Mutating a minibinder against a DUF3368 domain-containing protein

The target is a DUF3368 domain-containing protein from unclassified Bacteroidota.

Target sequence: MPVCLPDTSCLIHLDRIDRLDLLRALYDDVRIPPAVRHEYGDAPKGIEVASAPEEMLVRLLRRTVDAGEAEVIARATELDNSHAILDDAAARREASELELTVLGTVGLILRAKQAGHISAVRPLLDALQGSGFWMSDALYQHALRRAGEE

Starting binder: MSSEEEEEEKEKLIKDLLEYMGVDPDHPKYDEIAKELKKKLKGYNFANSEVEKGIEIIKEMLKQ

A model of the two together, with the target as the first chain:
Amino acid sequence: MPVCLPDTSCLIHLDRIDRLDLLRALYDDVRIPPAVRHEYGDAPKGIEVASAPEEMLVRLLRRTVDAGEAEVIARATELDNSHAILDDAAARREASELELTVLGTVGLILRAKQAGHISAVRPLLDALQGSGFWMSDALYQHALRRAGEE
Amino acid sequence: MSSEEEEEEKEKLIKDLLEYMGVDPDHPKYDEIAKELKKKLKGYNFANSEVEKGIEIIKEMLKQ
């Protein structure tokens, strides 16, 4: 079972649609680093605030990504098996170059359906858009097709 | 972990992007564009950035 490392954006948007529960539904171990806790606020129930990751890598990453993203990526490199939940393009690029397993908030929702924790992705995708999460029409249609809900 | 799963998901994204852009399988550039998308796309995990990158590649290759 991988350790889930959600960024601030994932927490904010799942919170706005009242589906923070999906993180613990999919993962037994969900951790946020100090920078995400600082940006987001108090850790939700079932989510651990972990210690700070390796300082040098965080400093290097901070040249291209924000503090929460840098600490999520750095922590992910310290684990044998993790899923970093990142939505920002630069953060996703950095994580992919480090060969980390990266999901977005949309990917997380799709996995929740595949695992049987939700019956449909469309209502949640619509709620995300209403909460201010930007999603291209192409991504929306692709997600519906992959879920079998087009 | 599952490189076969990652490649399968990338193939599905490519097919969906080509369909979204109106490039049917009989299009003379279909295979060429699909091959370029396979080379250039890294993220397959339902991200706006990879979808947008794929669309731009398709647009550029259709202009050629």

All structures here are predicted, and every binding outcome is computed from them rather than measured.

1. The first mutant carries K12E, A47F and E50D, and predicted binding is stronger than for the starting binder. In the binder's first helix, K12 sits near the like charge of target R146, whereas E12 forms a salt bridge with it. Loop residue A47 touches only target R92, but the larger F47 also covers target V102, L103 and G104. In the third helix, D50 pairs with R92 where E50 had no lasting contact. Any of these could contribute, and the mutant becomes the running best.

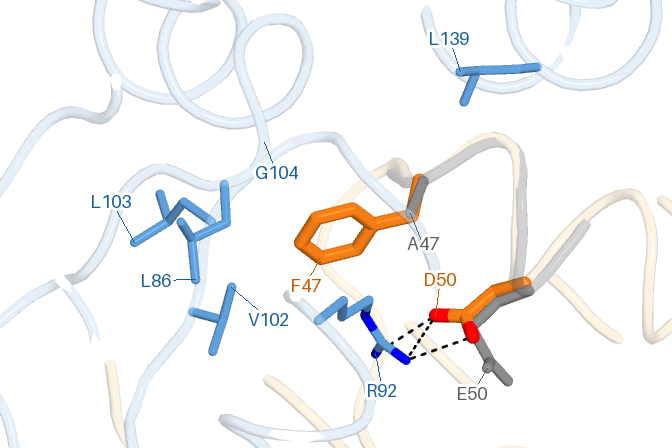
A47F and E50D near target R92, V102, L103 and G104, with old side chains gray, new ones orange and target residues blue. Each close-up shows one of several predicted models, with close polar atoms joined by dashes; only those that persist from model to model count as bonds in the text.

2. With E5N, E9V and F46E, computed binding goes down sharply, and no reliable complex is predicted. In the running best, loop residue F46 lies against target V106, G107, L110, L139, H142, A143 and R146. Burying a carboxylate on this largely nonpolar surface is probably costly. The mutant also removes the acid that pairs binder E9 with target R146, while E5 only grazes target R111.

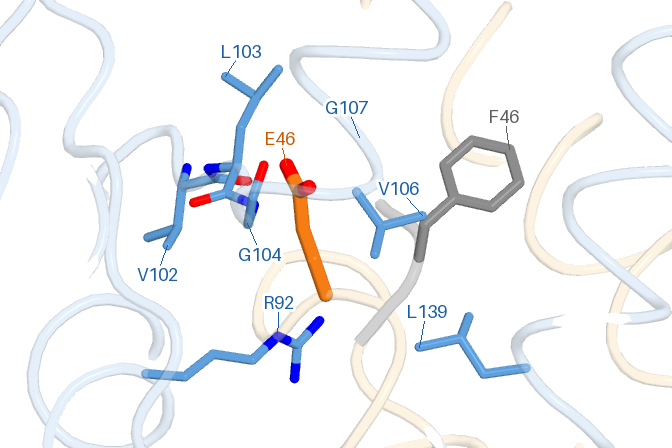
F46E overlaid on the earlier pose, near target V106, G107 and L139.

3. The combination N45P, F47S and V51I is strongly disfavored by the calculation, which cannot place the binder with confidence. Serine is too small to replace F47 across target R92 and V102 to G104. Proline cannot reproduce the hydrogen bond from binder N45 to the backbone of target V102, and isoleucine adds bulk where V51 meets target A138 and L139. Their separate effects are unknown.

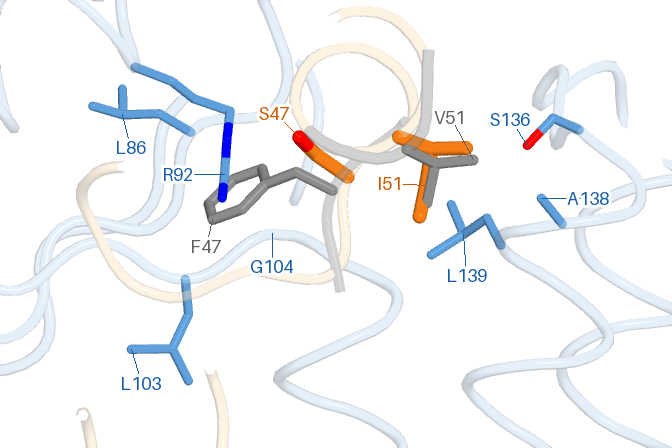
F47S and V51I near target R92, L103, A138 and L139.

4. Together, E9A, F46G and E52K are expected to reduce affinity greatly, and the binding mode becomes uncertain. Glycine offers nothing to fill the site of the F46 ring, and it may loosen the binder's loop. The side chains that form the salt bridge to target R146 (E9) and a hydrogen bond to target W134 (E52) go too.

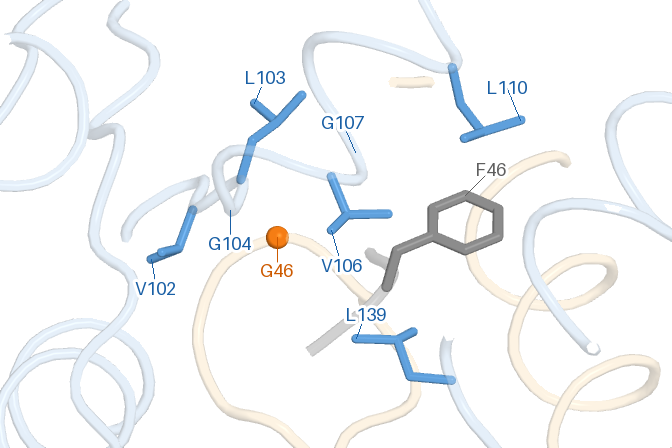
F46G overlaid on the earlier pose, near target V106, G107, L110 and L139.

5. For L13T, Y44W and S49Y, predicted binding is much weaker, with no dependable pose. In the running best, L13 and Y44 both rest on target H142, and S49 rests on target A89. Threonine offers less nonpolar surface and suits a helix less well than leucine, while the two enlarged side chains may crowd the interface.

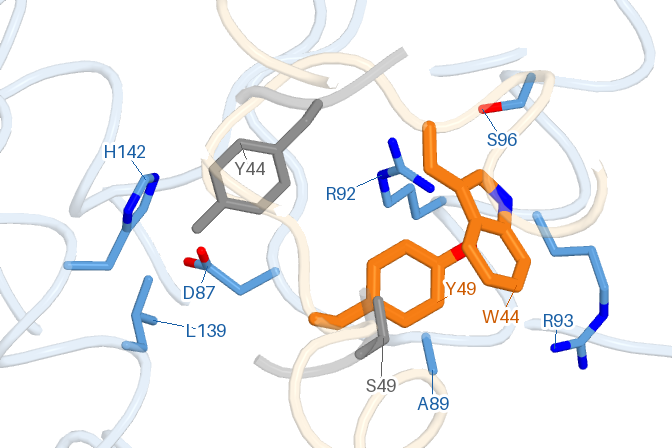
Y44W and S49Y overlaid on the earlier pose, near target A89, R92 and H142.

6. The pair K10L and N45P is favored by the calculation. Neither new side chain holds a steady contact, and the N45 hydrogen bond to target V102 disappears, as does that from binder E52 to target W134. However, the backbones of binder K42 and Y44 now hydrogen-bond to target R92, and Y44 leans on target L103. Proline restricts the backbone and may settle the loop, although K10L could also contribute. This is the new running best, and it suggests that N45P alone did not cause the drop in mutant 3.

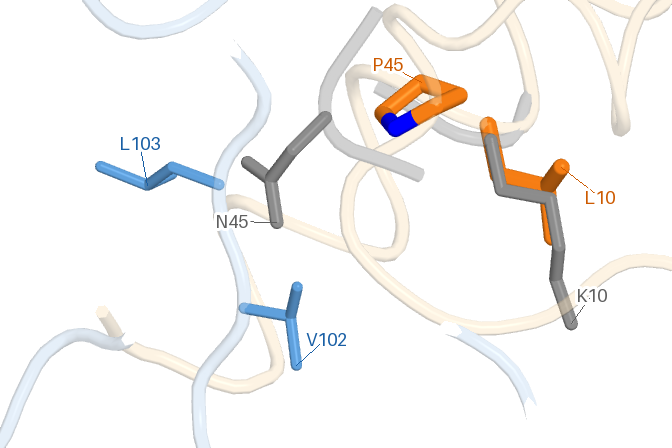
N45P and K10L, with target V102 and L103.

7. Adding S3K, E6I and K38R is expected to enhance affinity. Positions 3 and 6 lie in the binder's first helix and position 38 in its second. None engages the target steadily before or after, so the contacts do not explain the gain. All three mutations are carried into the running best.

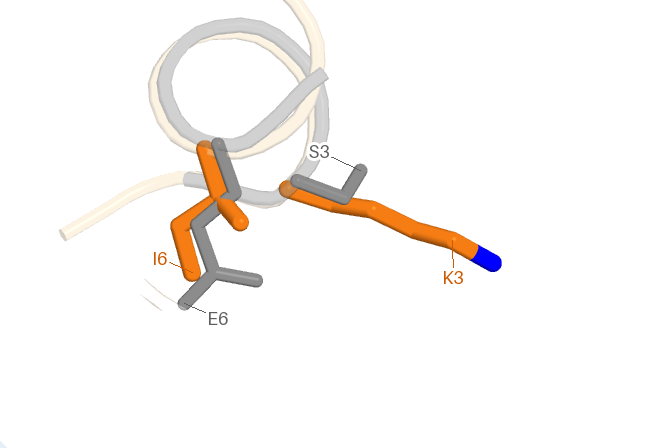
E6I and S3K, with no target residue close enough to be drawn.

8. Computed binding goes down steeply with E8D and F47N. Binder E8 only brushes target R146, so little direct contact is at stake there. N47 still touches target R92 and gains a hydrogen bond to target D87, but it gives up V102, L103 and G104, and the bond from the binder's K42 backbone to R92 is lost. Read alongside F47S, this suggests that a small polar group is a poor substitute for the broad ring.

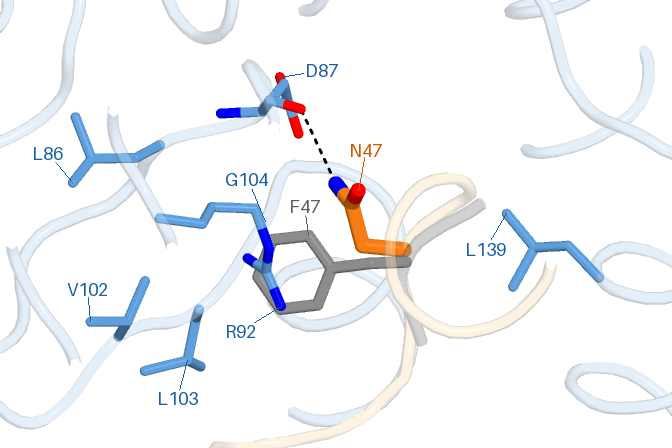
F47N near target D87, R92, V102, L103 and G104.

9. The mutant with E9Q, K42Q and F46E is heavily disfavored, and the prediction settles on no convincing complex. Glutamine cannot keep the charge pairing of binder E9 with target R146. K42 binds target R92 through its backbone, which glutamine could in principle also do. The likeliest problem is again a charge in the nonpolar site of F46.

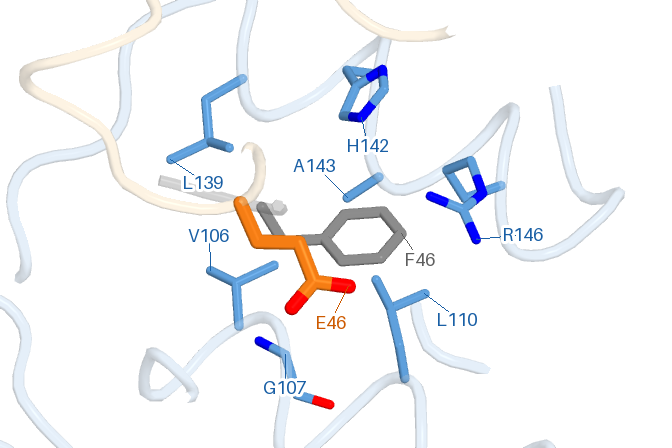
F46E near target V106, G107, L110, L139 and H142.

10. Predicted binding is weaker with L13Q, D16Y and D50Q. Q13 still lies on target H142. Y16, also in the first helix, spreads over target A138, Q141, H142 and R145 and hydrogen-bonds to the target backbone, but lacks the D16 salt bridge to R145. Q50 trades a salt bridge to target R92 for a neutral hydrogen bond. Binder E19 picks up R145 as E12 lets go of it. The added contacts apparently do not repay the lost charge pairs or the loss of leucine.

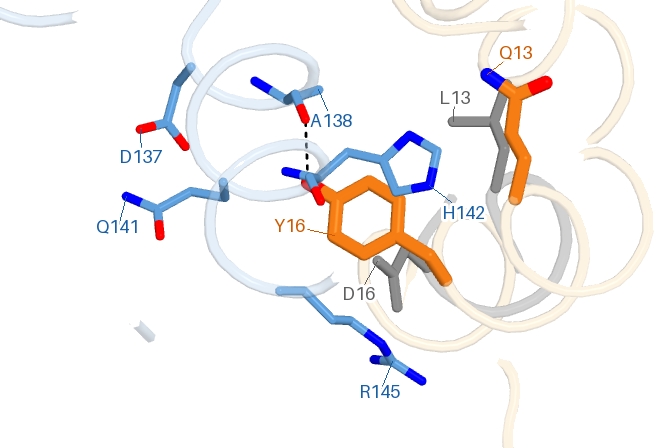
D16Y and L13Q near target A138, Q141, H142 and R145.

11. E9M with Y44E is expected to reduce affinity substantially. M9 merely grazes target R146, the former salt-bridge partner of E9. E44 keeps the backbone bond to target R92 and pairs with target R111, but loses the tyrosine's packing against L103, G107 and R111. Binder M1 also leaves target H83 and L103, and E5 loses its salt bridge to R111. A new charge pair seems insufficient when it displaces this much.

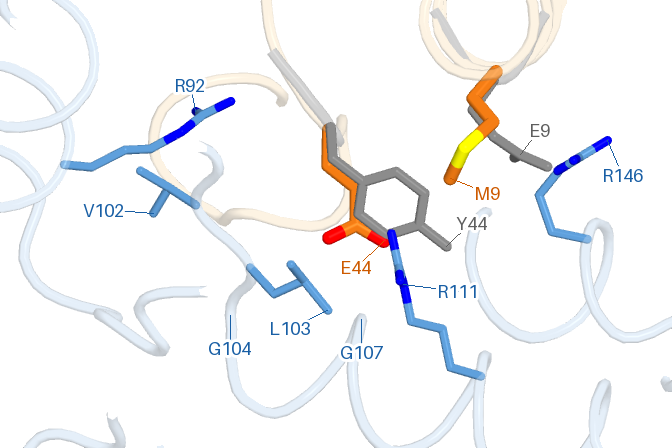
Y44E and E9M near target R92, L103, G107, R111 and R146.

12. The calculation strongly disfavors E12K, P45A and N48R, leaving the binder's position unresolved. In the running best, E12 pairs with both target R145 and R146, which lysine would be expected to repel. N48, in the third helix, hydrogen-bonds to the backbone of target W134 and S136 and to the S136 side chain, a close arrangement that the long arginine is unlikely to match. Alanine also lifts the proline's restraint on the loop.

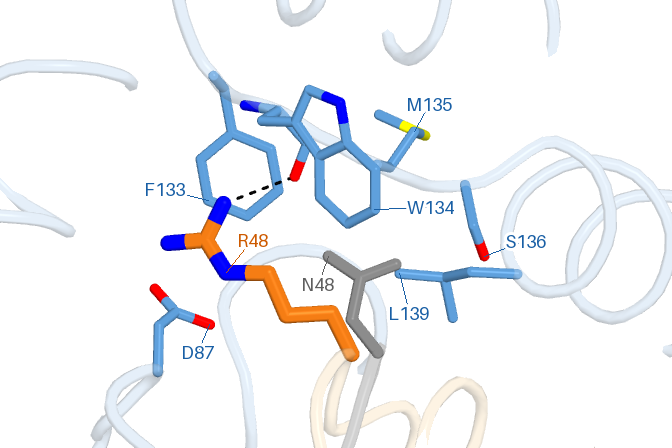
N48R near target W134, M135 and S136.

13. With E5F, E12L and E52W, predicted binding is far weaker. F5 hardly reaches target R111, with which E5 forms a salt bridge. L12 still touches target R146 but cannot pair with it or R145, and W52 finds no stable partner. These target arginines appear to need a complementary charge more than nonpolar bulk.

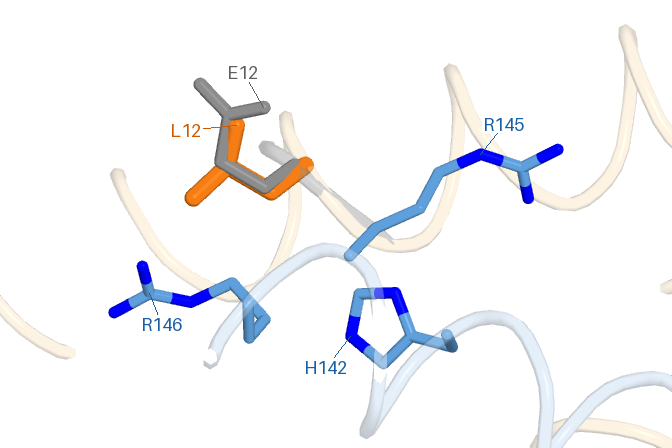
E12L near target H142, R145 and R146.

14. E5P and L13E send computed binding sharply down, and no trustworthy pose emerges. Proline removes the acid facing target R111 and may distort the binder's first helix. Glutamate puts a charge where L13 rests on target H142. As with threonine and glutamine here, losing nonpolar packing is a plausible cost, though the accompanying mutations prevent a firm conclusion.

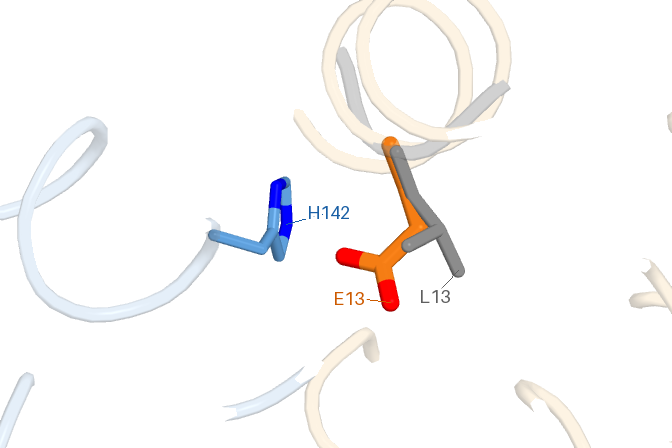
L13E overlaid on the earlier pose, beside target H142.

15. A large drop in affinity is expected for M1E, K42E and N48W, whose docking is uncertain. Binder M1 lies on target H83, L103 and R111, where glutamate would supply less nonpolar surface. K42E reverses a charge in the loop that binds target R92. Tryptophan, like arginine, is probably too large to reproduce the N48 hydrogen bonds to target W134 and S136.

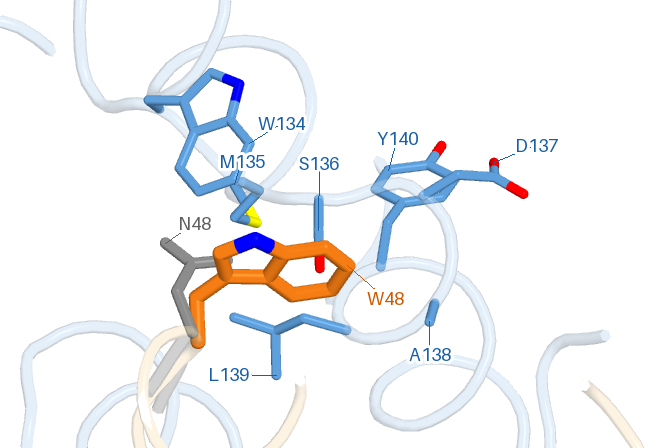
N48W overlaid on the earlier pose, near target W134, M135 and S136.

16. Y20R plus S49G is strongly disfavored by the calculation, with no well-defined complex. Arginine replaces the ring that covers target A138 and adds positive charge facing an arginine-rich helix. Glycine removes the hydroxyl of S49, which in the running best hydrogen-bonds to target R92, and may destabilize the binder's third helix.

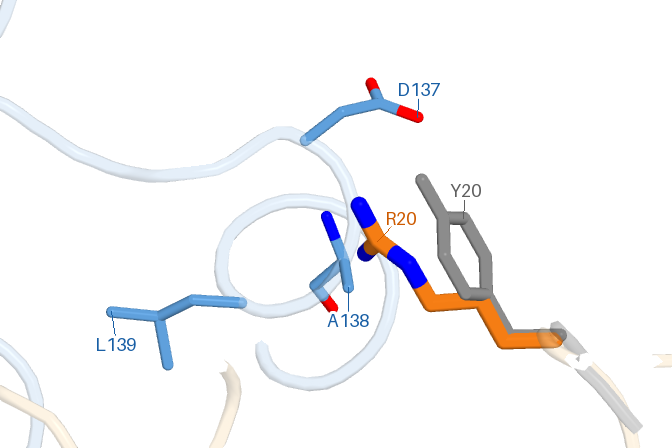
Y20R overlaid on the earlier pose, near target D137, A138 and L139.

17. Predicted binding is much weaker for E12K, F46G and S49N, and the binder has no reliable placement. The mutant both puts a positive charge beside target R145 and R146 and deletes the F46 ring. Either could account for the result, so it says little about whether asparagine can replace S49 at target R92.

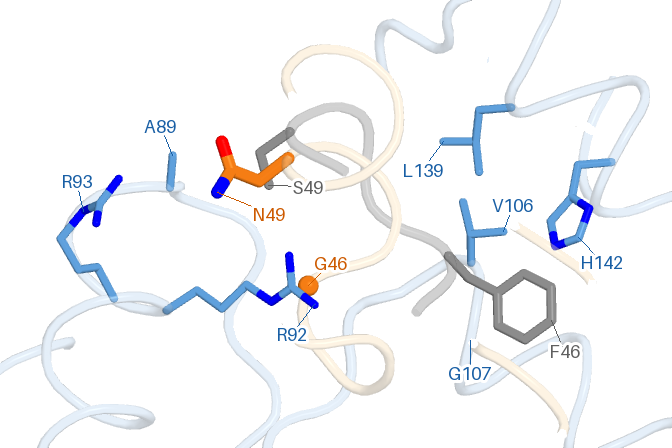
F46G and S49N overlaid on the earlier pose, near target R92, V106, G107 and H142.

18. Computed binding falls a long way with M1F and D50W, and the pose is again in doubt. Tryptophan, like glutamine earlier, cannot form the D50 salt bridge with target R92. The rigid phenylalanine may also fit less well than flexible methionine among target H83, L103 and R111.

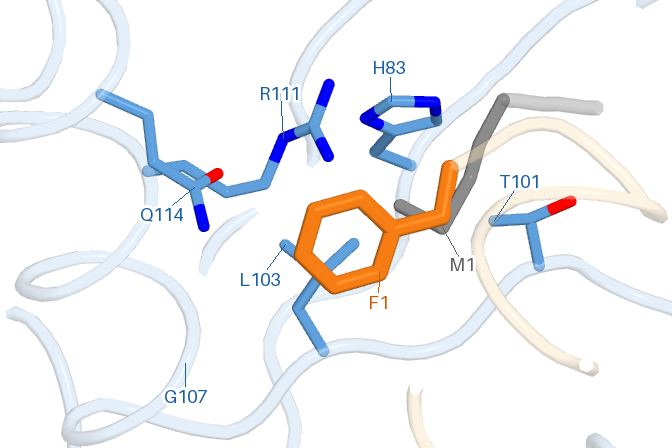
M1F overlaid on the earlier pose, near target H83, L103 and R111.

19. F46S with S49M is expected to reduce affinity severely. The binder shifts, and S46 makes no lasting contact. M49 now lies on target L139 and H142 instead of bonding to R92, binder F47 reaches target R111 and Q114, and binder M1 loses its contacts. As with glutamate and glycine at position 46, the missing ring probably leaves the loop without its anchor.

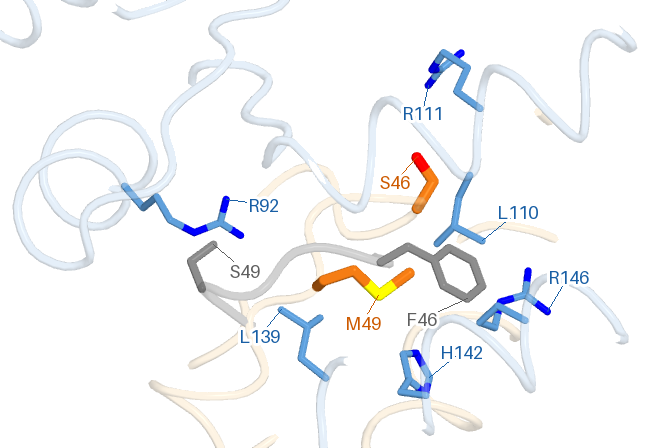
F46S and S49M, with the old binder overlaid on the new pose, near target R92, L110, L139 and H142.

The best design overall is mutant 7, which combines S3K, E6I, K10L, K12E, K38R, N45P, A47F and E50D. Its predicted binding is far stronger than that of the starting binder, and its interface is modelled with confidence.

Final binder: MSKEEIEEELEELIKDLLEYMGVDPDHPKYDEIAKELRKKLKGYPFFNSDVEKGIEIIKEMLKQ

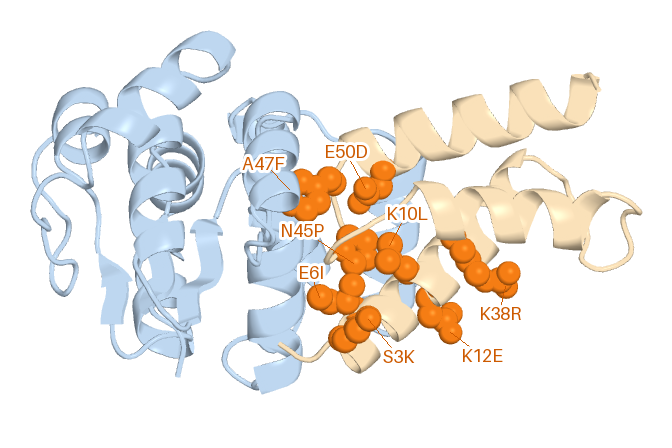
The whole final complex, with the target pale blue, the binder pale orange and side chains that differ from the start as orange spheres.

The predictions favor a binder with an aromatic loop at the center of its interface. F46 sits between the target helices bearing V106 to L110 and H142 to R146, F47 covers target R92 and V102 to G104, and Y44 lies on target L103, G107 and R111. Proline at position 45 is compatible with backbone hydrogen bonds from binder residues 42 and 44 to target R92.

Around this loop, the calculation favors acids facing the target's arginines: E5 at R111, E9 at R146, E12 at R145 and R146, D16 at R145, and D50 at R92. It also favors compact polar side chains at binder positions 48 and 49, with asparagine bonding to target W134 and S136 and serine to R92. Nonpolar packing completes the interface, with binder M1 on target H83 and L103, L13 on H142, Y20 on A138, and V51 on A138 and L139.

The predictions argue against small or charged replacements for the loop's rings, neutral or positive residues in place of those acids, polar residues at position 13, and bulk at positions 48 to 50. Because every mutant changes several residues, these preferences remain inferences, best supported where different mutants agree, as at position 46.